Mutations in a nanobody against an ArsC family transcriptional regulator

Target, an ArsC family transcriptional regulator: MNLIVIGTKKCKETQKAERYFKERRIQFHFRDLNEKGLAKGELENITRSLDIDEVFDENGDRFKKLNLQYMVFNKFDKLLEDSLLLKTPVVRNGSKCTVGFDPDTWKKWIEESKK

Starting nanobody, numbered sequentially rather than by an antibody scheme: EVQLVESGGGVVQPGGSLRLSCAASGFTLGDYYMYWYRQAAGIERELIASITSGGNTNYVDSVKGRFTISRDNSENTMYLQMNSLRAEDTGLYYCARPRRPARRGVYYGAGQFEYWGQGTLVTVSS

Folding the sequences together gives this model.
Amino acid sequence: MNLIVIGTKKCKETQKAERYFKERRIQFHFRDLNEKGLAKGELENITRSLDIDEVFDENGDRFKKLNLQYMVFNKFDKLLEDSLLLKTPVVRNGSKCTVGFDPDTWKKWIEESKK
Amino acid sequence: EVQLVESGGGVVQPGGSLRLSCAASGFTLGDYYMYWYRQAAGIERELIASITSGGNTNYVDSVKGRFTISRDNSENTMYLQMNSLRAEDTGLYYCARPRRPARRGVYYGAGQFEYWGQGTLVTVSS
């Protein structure tokens, strides 16, 4: 099981996901979007598992700061331009992804990894 | 034929509430991003709220927490619940529809709209 938690240090939901795995002694890599934006391949891998409409953050501060409510755009392309438009956290387990705090799915992954 | 008909405007005291309706005909309202605009006298129309085909809502800061956009797809009608009304909310309120229905992976912000209603007047005065 190879877990990557994608988010930002200030995101409360990202902090909750990190705490979930730390409390269960599950190793993971934290991918900080403030250090480096998403590569195209990373976003392609996420969107094979999750619909782009599920992971694009239309309600966050970054969306408002960019005045995107006034624009027509492709969400995939816009996320490549500005990774802080991603709903966080995204948690990757190989080819599988979750968005947001999804402990039920993570519990299943942990149980599967012990078989 | 595509039509949008707004209703529910009126005269109300500051702090009061109104519920606006936008009845749609000639298309399925739930297939489109939909918008509420308002226009004070002599000023350009101002976007105030939007609802996506998926039901996600967005508001400008001046109305956030006071106004709620919603829709009822069975009645093909969009609503704007306006609470805690202020004098600056006075104006002509329009609903608007973009040219094209929503497509996966595309965000349709406030832009060129092909269809507008006639508007419904809201007056907030003491």

Nothing here is measured; every structure and every effect on binding is predicted.

Round 1. The mutation is Ala110Val, in the binder's CDR3 loop, where the alanine rests against target Tyr70 and shares a backbone hydrogen bond with target Gln69. Following this mutation, the complex shows greatly impaired predicted binding, and the starting design remains the parent sequence. No reliable bound structure emerges. A branched side chain may be hard to accommodate where the two backbones run so close.

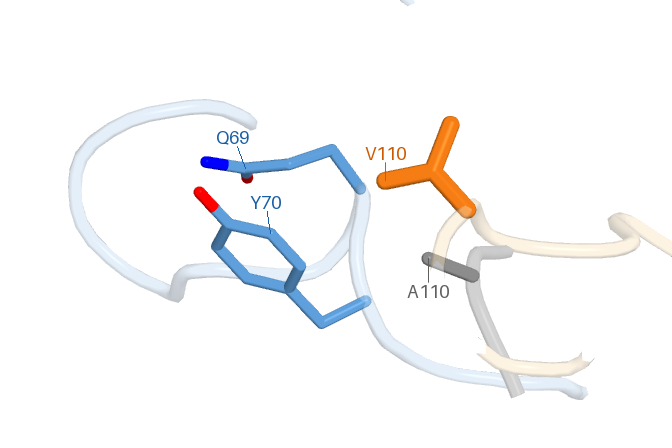
Ala110Val beside target Gln69 and Tyr70, with the old side chain in gray, the new one in orange and target residues in blue. In every panel, a dashed line is a polar contact in that particular model; the text goes by what most predictions agree on, which may be fewer bonds.

Round 2. The binder is altered by Asn56Met/Asn58Trp/Arg104Lys/Gly109Trp. Both CDR2 asparagines hydrogen-bond to target Glu58, while in CDR3 Arg104 forms a salt bridge with target Asp51 and Gly109 pairs with the backbone of target Met71. The predicted grip is loosened severely, leaving no credible complex. Tryptophan in place of a backbone-pairing glycine is a plausible cause, though the other changes may contribute.

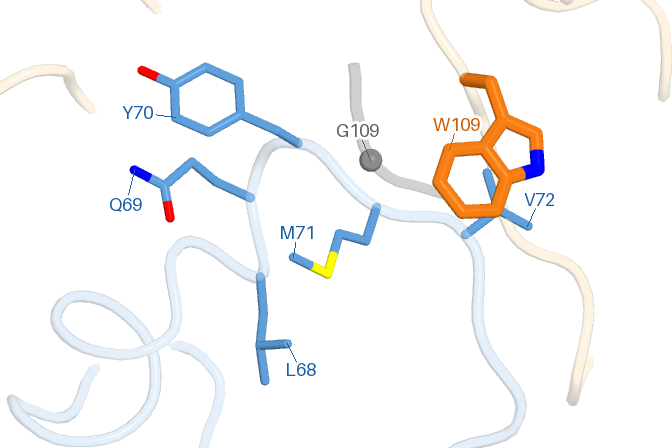
Gly109Trp laid onto the parent's pose, with target Leu68 through Val72.

Round 3. Asn56Thr/Arg104Asn/Val106Ile/Ala110Met changes the binder's partners for target Glu58, Asp51 and Tyr70, along with Val106, which only brushes target Val72, Phe73 and Lys75. Annotation: predicted to be strongly affinity-reducing. The binder cannot be placed with confidence. Asparagine cannot keep the salt bridge, and position 110 is again enlarged, so either could be responsible.

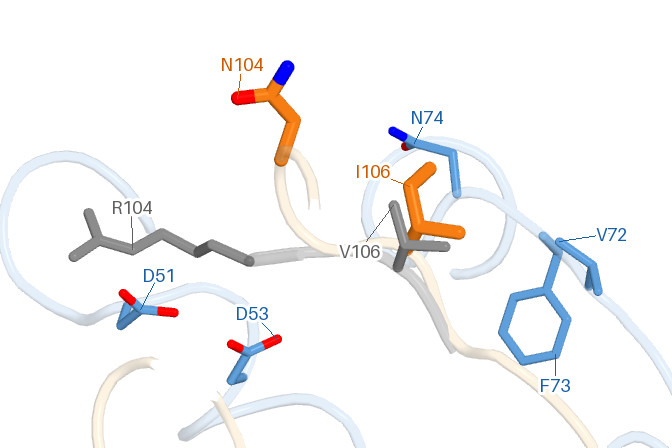
Val106Ile and Arg104Asn near target Asp51, Asp53, Val72 and Phe73.

Round 4. Ala110Thr replaces the alanine that meets target Gln69 and Tyr70. By the model's reckoning, this variant is a weaker binder than the parent sequence. Thr110 only grazes those residues and loses the backbone hydrogen bond, although binder Tyr33 gains a hydrogen bond to target Lys75. Threonine branches close to the backbone as valine does, which suggests that shape is the difficulty, even if the penalty is smaller here.

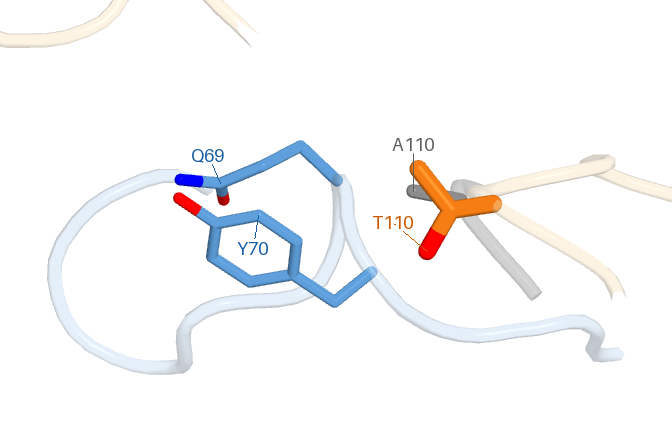
Ala110Thr with target Gln69 and Tyr70.

Round 5. Tyr33Val/Thr57Val/Ala110Tyr spans all three binder loops. Tyr33 in CDR1 lightly touches target Glu58 and Lys75, Thr57 in CDR2 skims target Asn59, and Ala110 lies against target Tyr70. After these mutations, modelled binding is badly impaired, with no dependable pose. This fits a shortage of room at position 110 without isolating it.

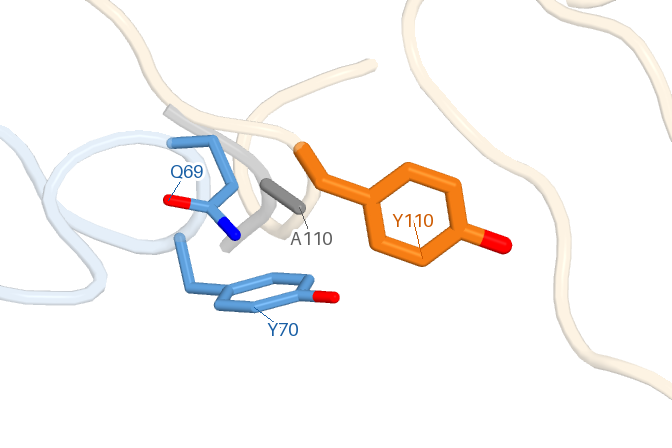
Ala110Tyr with target Gln69 and Tyr70.

Round 6. The binder is altered by Gly54Arg, at a CDR2 glycine with no lasting target contact. Its predicted grip is thereby tightened, and the variant becomes the parent sequence. Arg54 now lies against target Asp53. The long side chain probably helps by reaching a surface that glycine cannot, and its positive charge suits an acidic patch that also includes target Asp51 and Glu54.

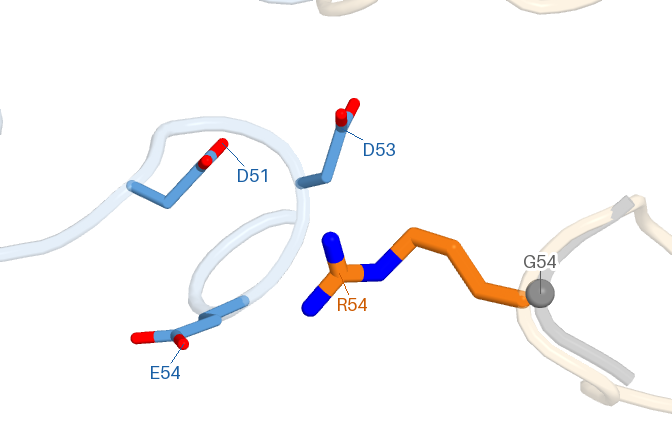
Gly54Arg with target Asp51, Asp53 and Glu54.

Round 7. The mutations are Asn58Tyr/Arg104Pro/Glu114Leu. In the parent sequence, Asn58 hydrogen-bonds to the backbone of target Glu58, Arg104 leans on target Asp51, and Glu114 in CDR3 has no regular partner on the target. Annotation: predicted to be affinity-enhancing, with all three carried forward. Tyr58 settles against target Phe63, Lys64 and Gln69 and hydrogen-bonds to the last, which binder Leu47 now also contacts. Pro104 hardly reaches target Asp53, and binder Asn56 loses its hydrogen bond to target Glu58. The broad tyrosine contact may outweigh these losses, but its share cannot be separated.

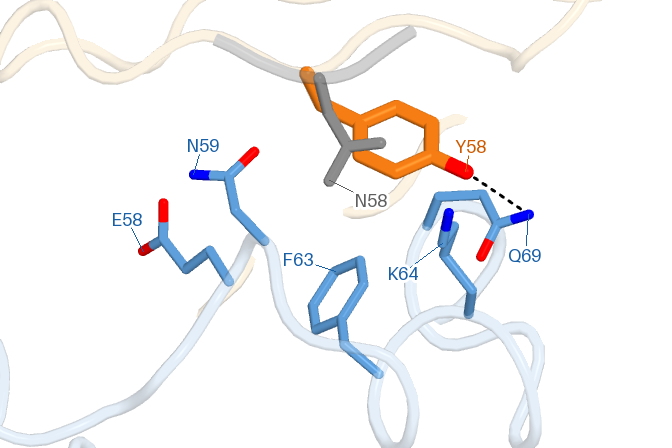
Asn58Tyr among target Glu58, Phe63, Lys64 and Gln69.

Round 8. Ser53Asn/Tyr58Gln/Arg99Leu/Pro104Arg replaces the tyrosine lying on target Phe63, Lys64 and Gln69, the proline near target Asp53, and two binder residues without steady contacts, Ser53 in CDR2 and Arg99 in CDR3. The model rates this variant a stronger binder, and it becomes the parent sequence. Arg104 regains its salt bridge to target Asp51, Gln58 hydrogen-bonds to the backbone of target Glu58, and binder Asn56 bonds to that glutamate again. Binder Leu47 leaves target Gln69, and binder Arg54 loses a salt bridge to target Asp53 while staying against it. The restored polar contacts may explain the gain, though indirect effects of Asn53 and Leu99, which make no steady contact, remain possible.

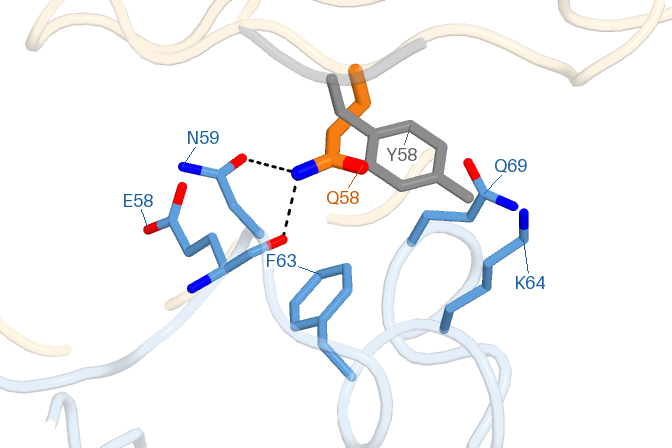
Tyr58Gln among target Glu58, Phe63, Lys64 and Gln69.

Round 9. Arg54Gly/Asn56Ser/Gln58Tyr changes the CDR2 residues that rest on target Asp53 and hydrogen-bond to target Glu58. Following these mutations, the complex shows impaired predicted binding. Gly54 loses contact, Ser56 only grazes target Glu58, and Tyr58 lies on target Phe63 and Gln69 without a hydrogen bond. Since tyrosine was part of a gain in round 7, the combined loss of contact with the acidic residues seems a likelier cause than the ring itself.

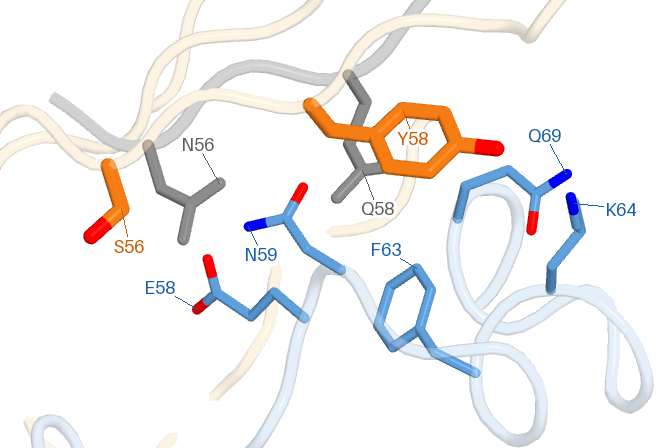
Gln58Tyr and Asn56Ser with target Glu58, Phe63 and Gln69.

Round 10. The binder is altered by Asn56Thr/Tyr107Arg/Gly109Ser. Asn56 bonds to target Glu58 and Gly109 to the backbone of target Met71. Tyr107, in CDR3, nestles among target Glu58, Phe63, Gln69, Phe73 and Lys75 and pairs with the backbone of Phe73. The modelled grip is loosened drastically, and no trustworthy pose remains. Placing a charge beside the target's phenylalanines is a likely cost, although serine may also crowd the backbone pairing.

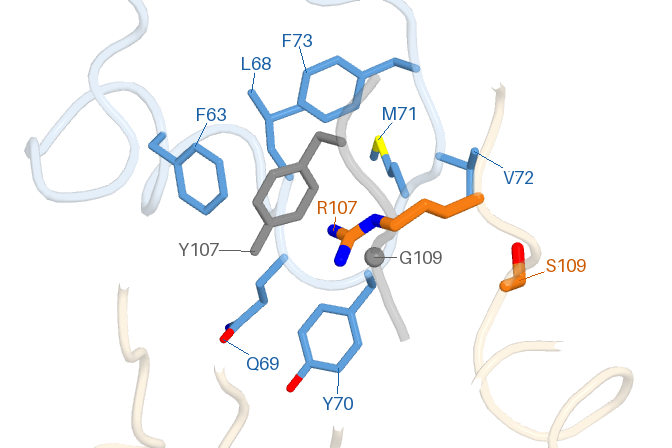
Tyr107Arg and Gly109Ser laid onto the parent's pose, with target Phe63, Gln69, Met71 and Phe73.

Round 11. Tyr33Asn/Arg54Phe/Arg104Pro replaces the binder tyrosine that skims target Glu58 and Lys75, and the arginines facing target Asp53 and Asp51. Annotation: expected to be strongly affinity-reducing. There is no convincing complex to inspect. Pro104 was tolerated in round 7 with Arg54 present, so losing both positive charges may be the problem, with the part played by Tyr33Asn unknown.

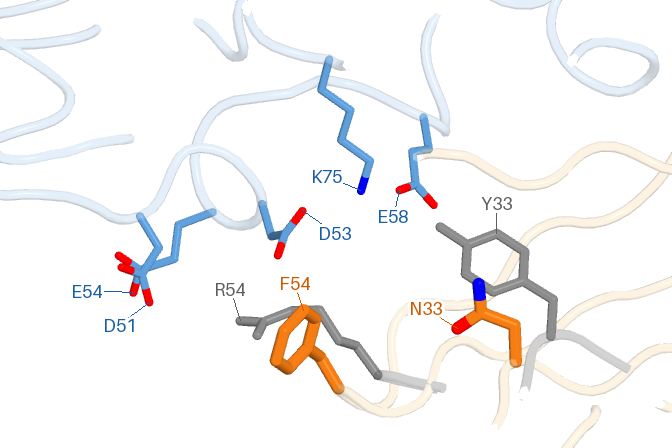
Arg54Phe and Tyr33Asn with target Asp51, Asp53, Glu58 and Lys75.

Round 12. Tyr33Phe/Arg54Gly/Asn56Ser/Gln58Asn changes the same peripheral tyrosine, the arginine on target Asp53 and both hydrogen-bonding partners of target Glu58. As computed, the variant is a weaker binder than the parent sequence. Ser56 and Asn58 keep the hydrogen bonds, whereas Phe33 and Gly54 have no persistent contact. Losing the arginine is a reasonable suspect given round 6, but it is not tested alone here.

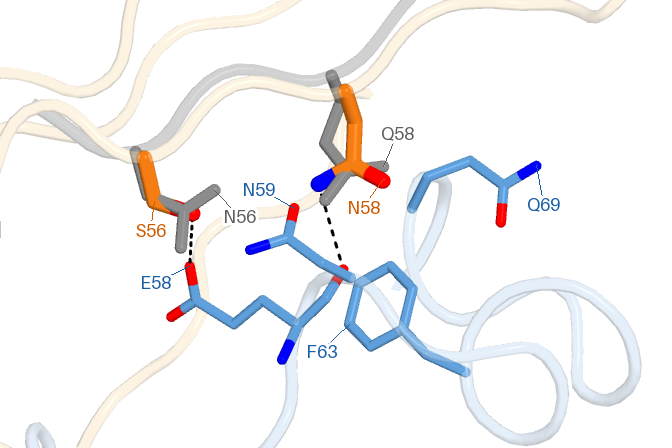
Gln58Asn and Asn56Ser with target Glu58, Asn59, Phe63 and Gln69.

Round 13. The mutations are Arg54Gly/Gln58Asn/Gly111Asn. Arg54 rests on target Asp53, Gln58 bonds to the backbone of target Glu58, and Gly111 in CDR3 pairs with the backbone of target Tyr70. Following these changes, predicted binding is about unchanged, and the parent sequence is kept. Gly54 loses contact and Asn58 retains only glancing ones, while Asn111 keeps the backbone bond and adds packing against target Tyr70. That addition may offset the CDR2 losses.

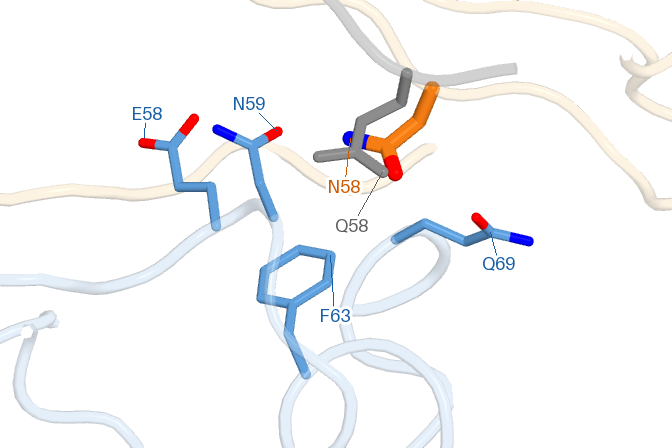
Gln58Asn with target Glu58, Asn59, Phe63 and Gln69.

Round 14. The binder is altered by Asn56Ser/Tyr107Gln/Tyr108Met/Gly111Val. Asn56 bonds to target Glu58, Tyr107 fills the site at target Phe63 and Phe73, Tyr108 brushes target Met71 and Val72, and Gly111 pairs with target Tyr70. The predicted grip becomes far looser, with no well-defined pose. Loss of the ring at 107 may matter most, though valine could also distort the backbone at 111.

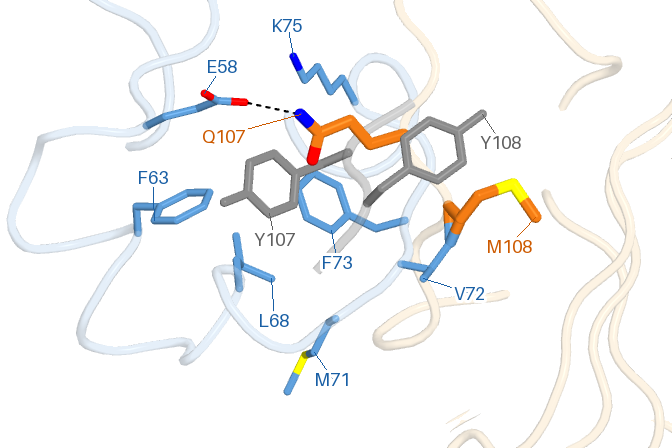
Tyr107Gln and Tyr108Met with target Phe63, Met71, Val72 and Phe73.

Round 15. Tyr107Glu changes only the binder tyrosine surrounded by target Glu58, Phe63, Gln69, Phe73 and Lys75. Annotation: computed to be strongly affinity-reducing. The binder finds no reliable placement. Glutamate probably suffers both from lacking the ring and from bringing a negative charge into a partly nonpolar site beside target Glu58.

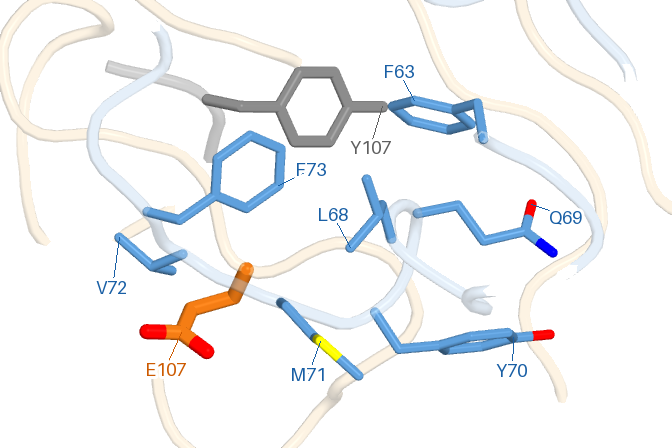
Tyr107Glu laid onto the parent's pose, with target Phe63, Leu68, Gln69 and Phe73.

Round 16. The mutations are Thr52Tyr/Arg54Phe/Gly105Gln/Val106Glu. In CDR2, Thr52 skims target Glu58 and Arg54 rests on target Asp53. In CDR3, the Gly105 backbone hydrogen-bonds to target Asp53 and Lys75, while Val106 lightly touches the same region. By the model's reckoning, this is a much weaker binder than the parent sequence. Without a dependable structure the cause is open, but glutamine may disturb the close backbone approach, and glutamate may be repelled by target Asp53.

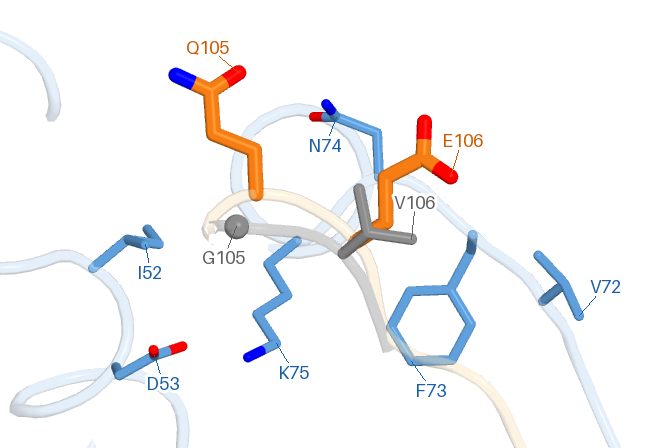
Gly105Gln and Val106Glu with target Asp53, Val72, Phe73 and Lys75.

Round 17. Tyr107Met again changes only the tyrosine that contacts target Glu58, Phe63, Gln69, Phe73 and Lys75. Following this mutation, the complex shows greatly impaired predicted binding. Met107 keeps the backbone bond and still meets both phenylalanines, but no longer packs against target Glu58, Gln69 or Lys75. A hydrophobic side chain alone appears insufficient, and the site seems to need the breadth of tyrosine.

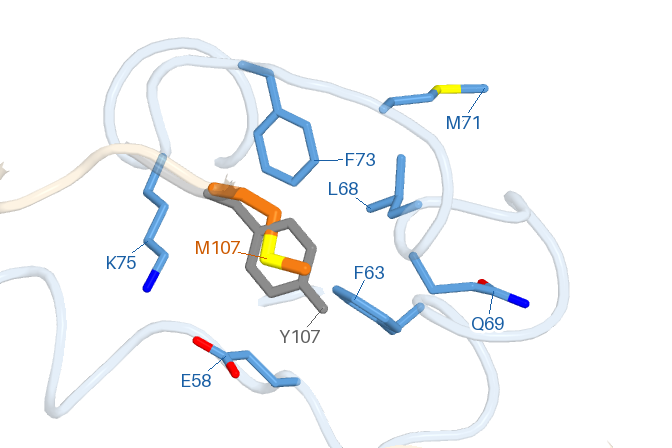
Tyr107Met among target Glu58, Phe63, Gln69, Phe73 and Lys75.

Round 18. The binder is altered by Tyr33Glu/Val106Asn/Tyr107Ile, replacing two residues that graze target Lys75 and the tyrosine seated on target Phe63 and Phe73. Its predicted grip is loosened sharply, and no credible pose results. Isoleucine probably cannot cover the tyrosine's site, and a new negative charge near target Glu58 may add to the cost.

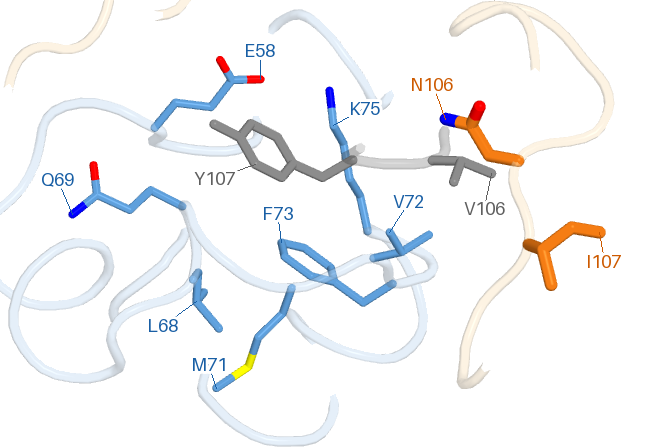
Tyr107Ile and Val106Asn laid onto the parent's pose, with target Glu58, Gln69, Phe73 and Lys75.

The best design overall is the parent sequence from round 8, which differs from the start by Ser53Asn/Gly54Arg/Asn58Gln/Arg99Leu/Glu114Leu. It is predicted to bind far better than the start, with a confidently modelled interface. Of these mutations, only Gly54Arg is tested alone, and direct contacts do not explain any contribution from binder positions 53, 99 or 114.

Final sequence: EVQLVESGGGVVQPGGSLRLSCAASGFTLGDYYMYWYRQAAGIERELIASITNRGNTQYVDSVKGRFTISRDNSENTMYLQMNSLRAEDTGLYYCARPLRPARRGVYYGAGQFLYWGQGTLVTVSS

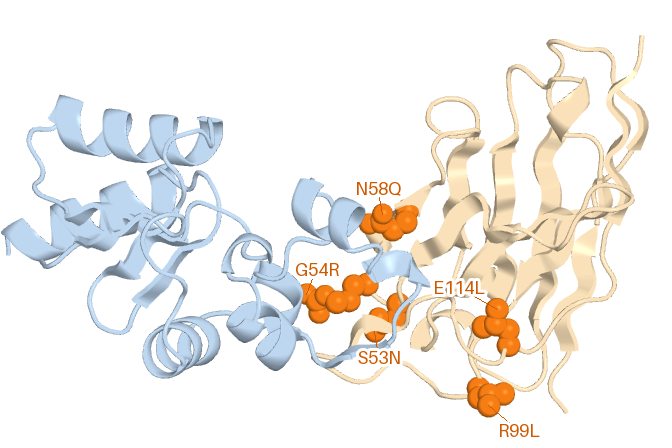
The whole final complex, with the target in pale blue, the binder in pale orange and side chains that differ from the start as orange spheres.

The predictions favor a binder whose CDR3 backbone runs closely along target Gln69 to Lys75, hydrogen-bonding through binder positions 105, 107, 109, 110 and 111. Tyrosine is preferred at 107, where its ring reaches both the target's phenylalanines and their polar neighbors, and a small alanine is preferred at 110. Glycine is the safest choice at 105 and 109, although neither is changed alone, while 111 appears to accept asparagine.

Around this core, the predictions favor arginines at binder positions 54 and 104, facing target Asp53 and Asp51, and hydrogen-bonding side chains such as Asn56 and Gln58 facing target Glu58. Binder position 58 also accommodates asparagine or tyrosine. In the framework, Leu47 against target Tyr70 and the salt bridge from Asp61 to target Lys64 complete the modelled interface, though neither is varied. The changes to avoid are replacing Tyr107 and putting branched or bulky residues at 110, and, less certainly, enlarging Gly105 or Gly109 or removing both arginines from the target's acidic patch.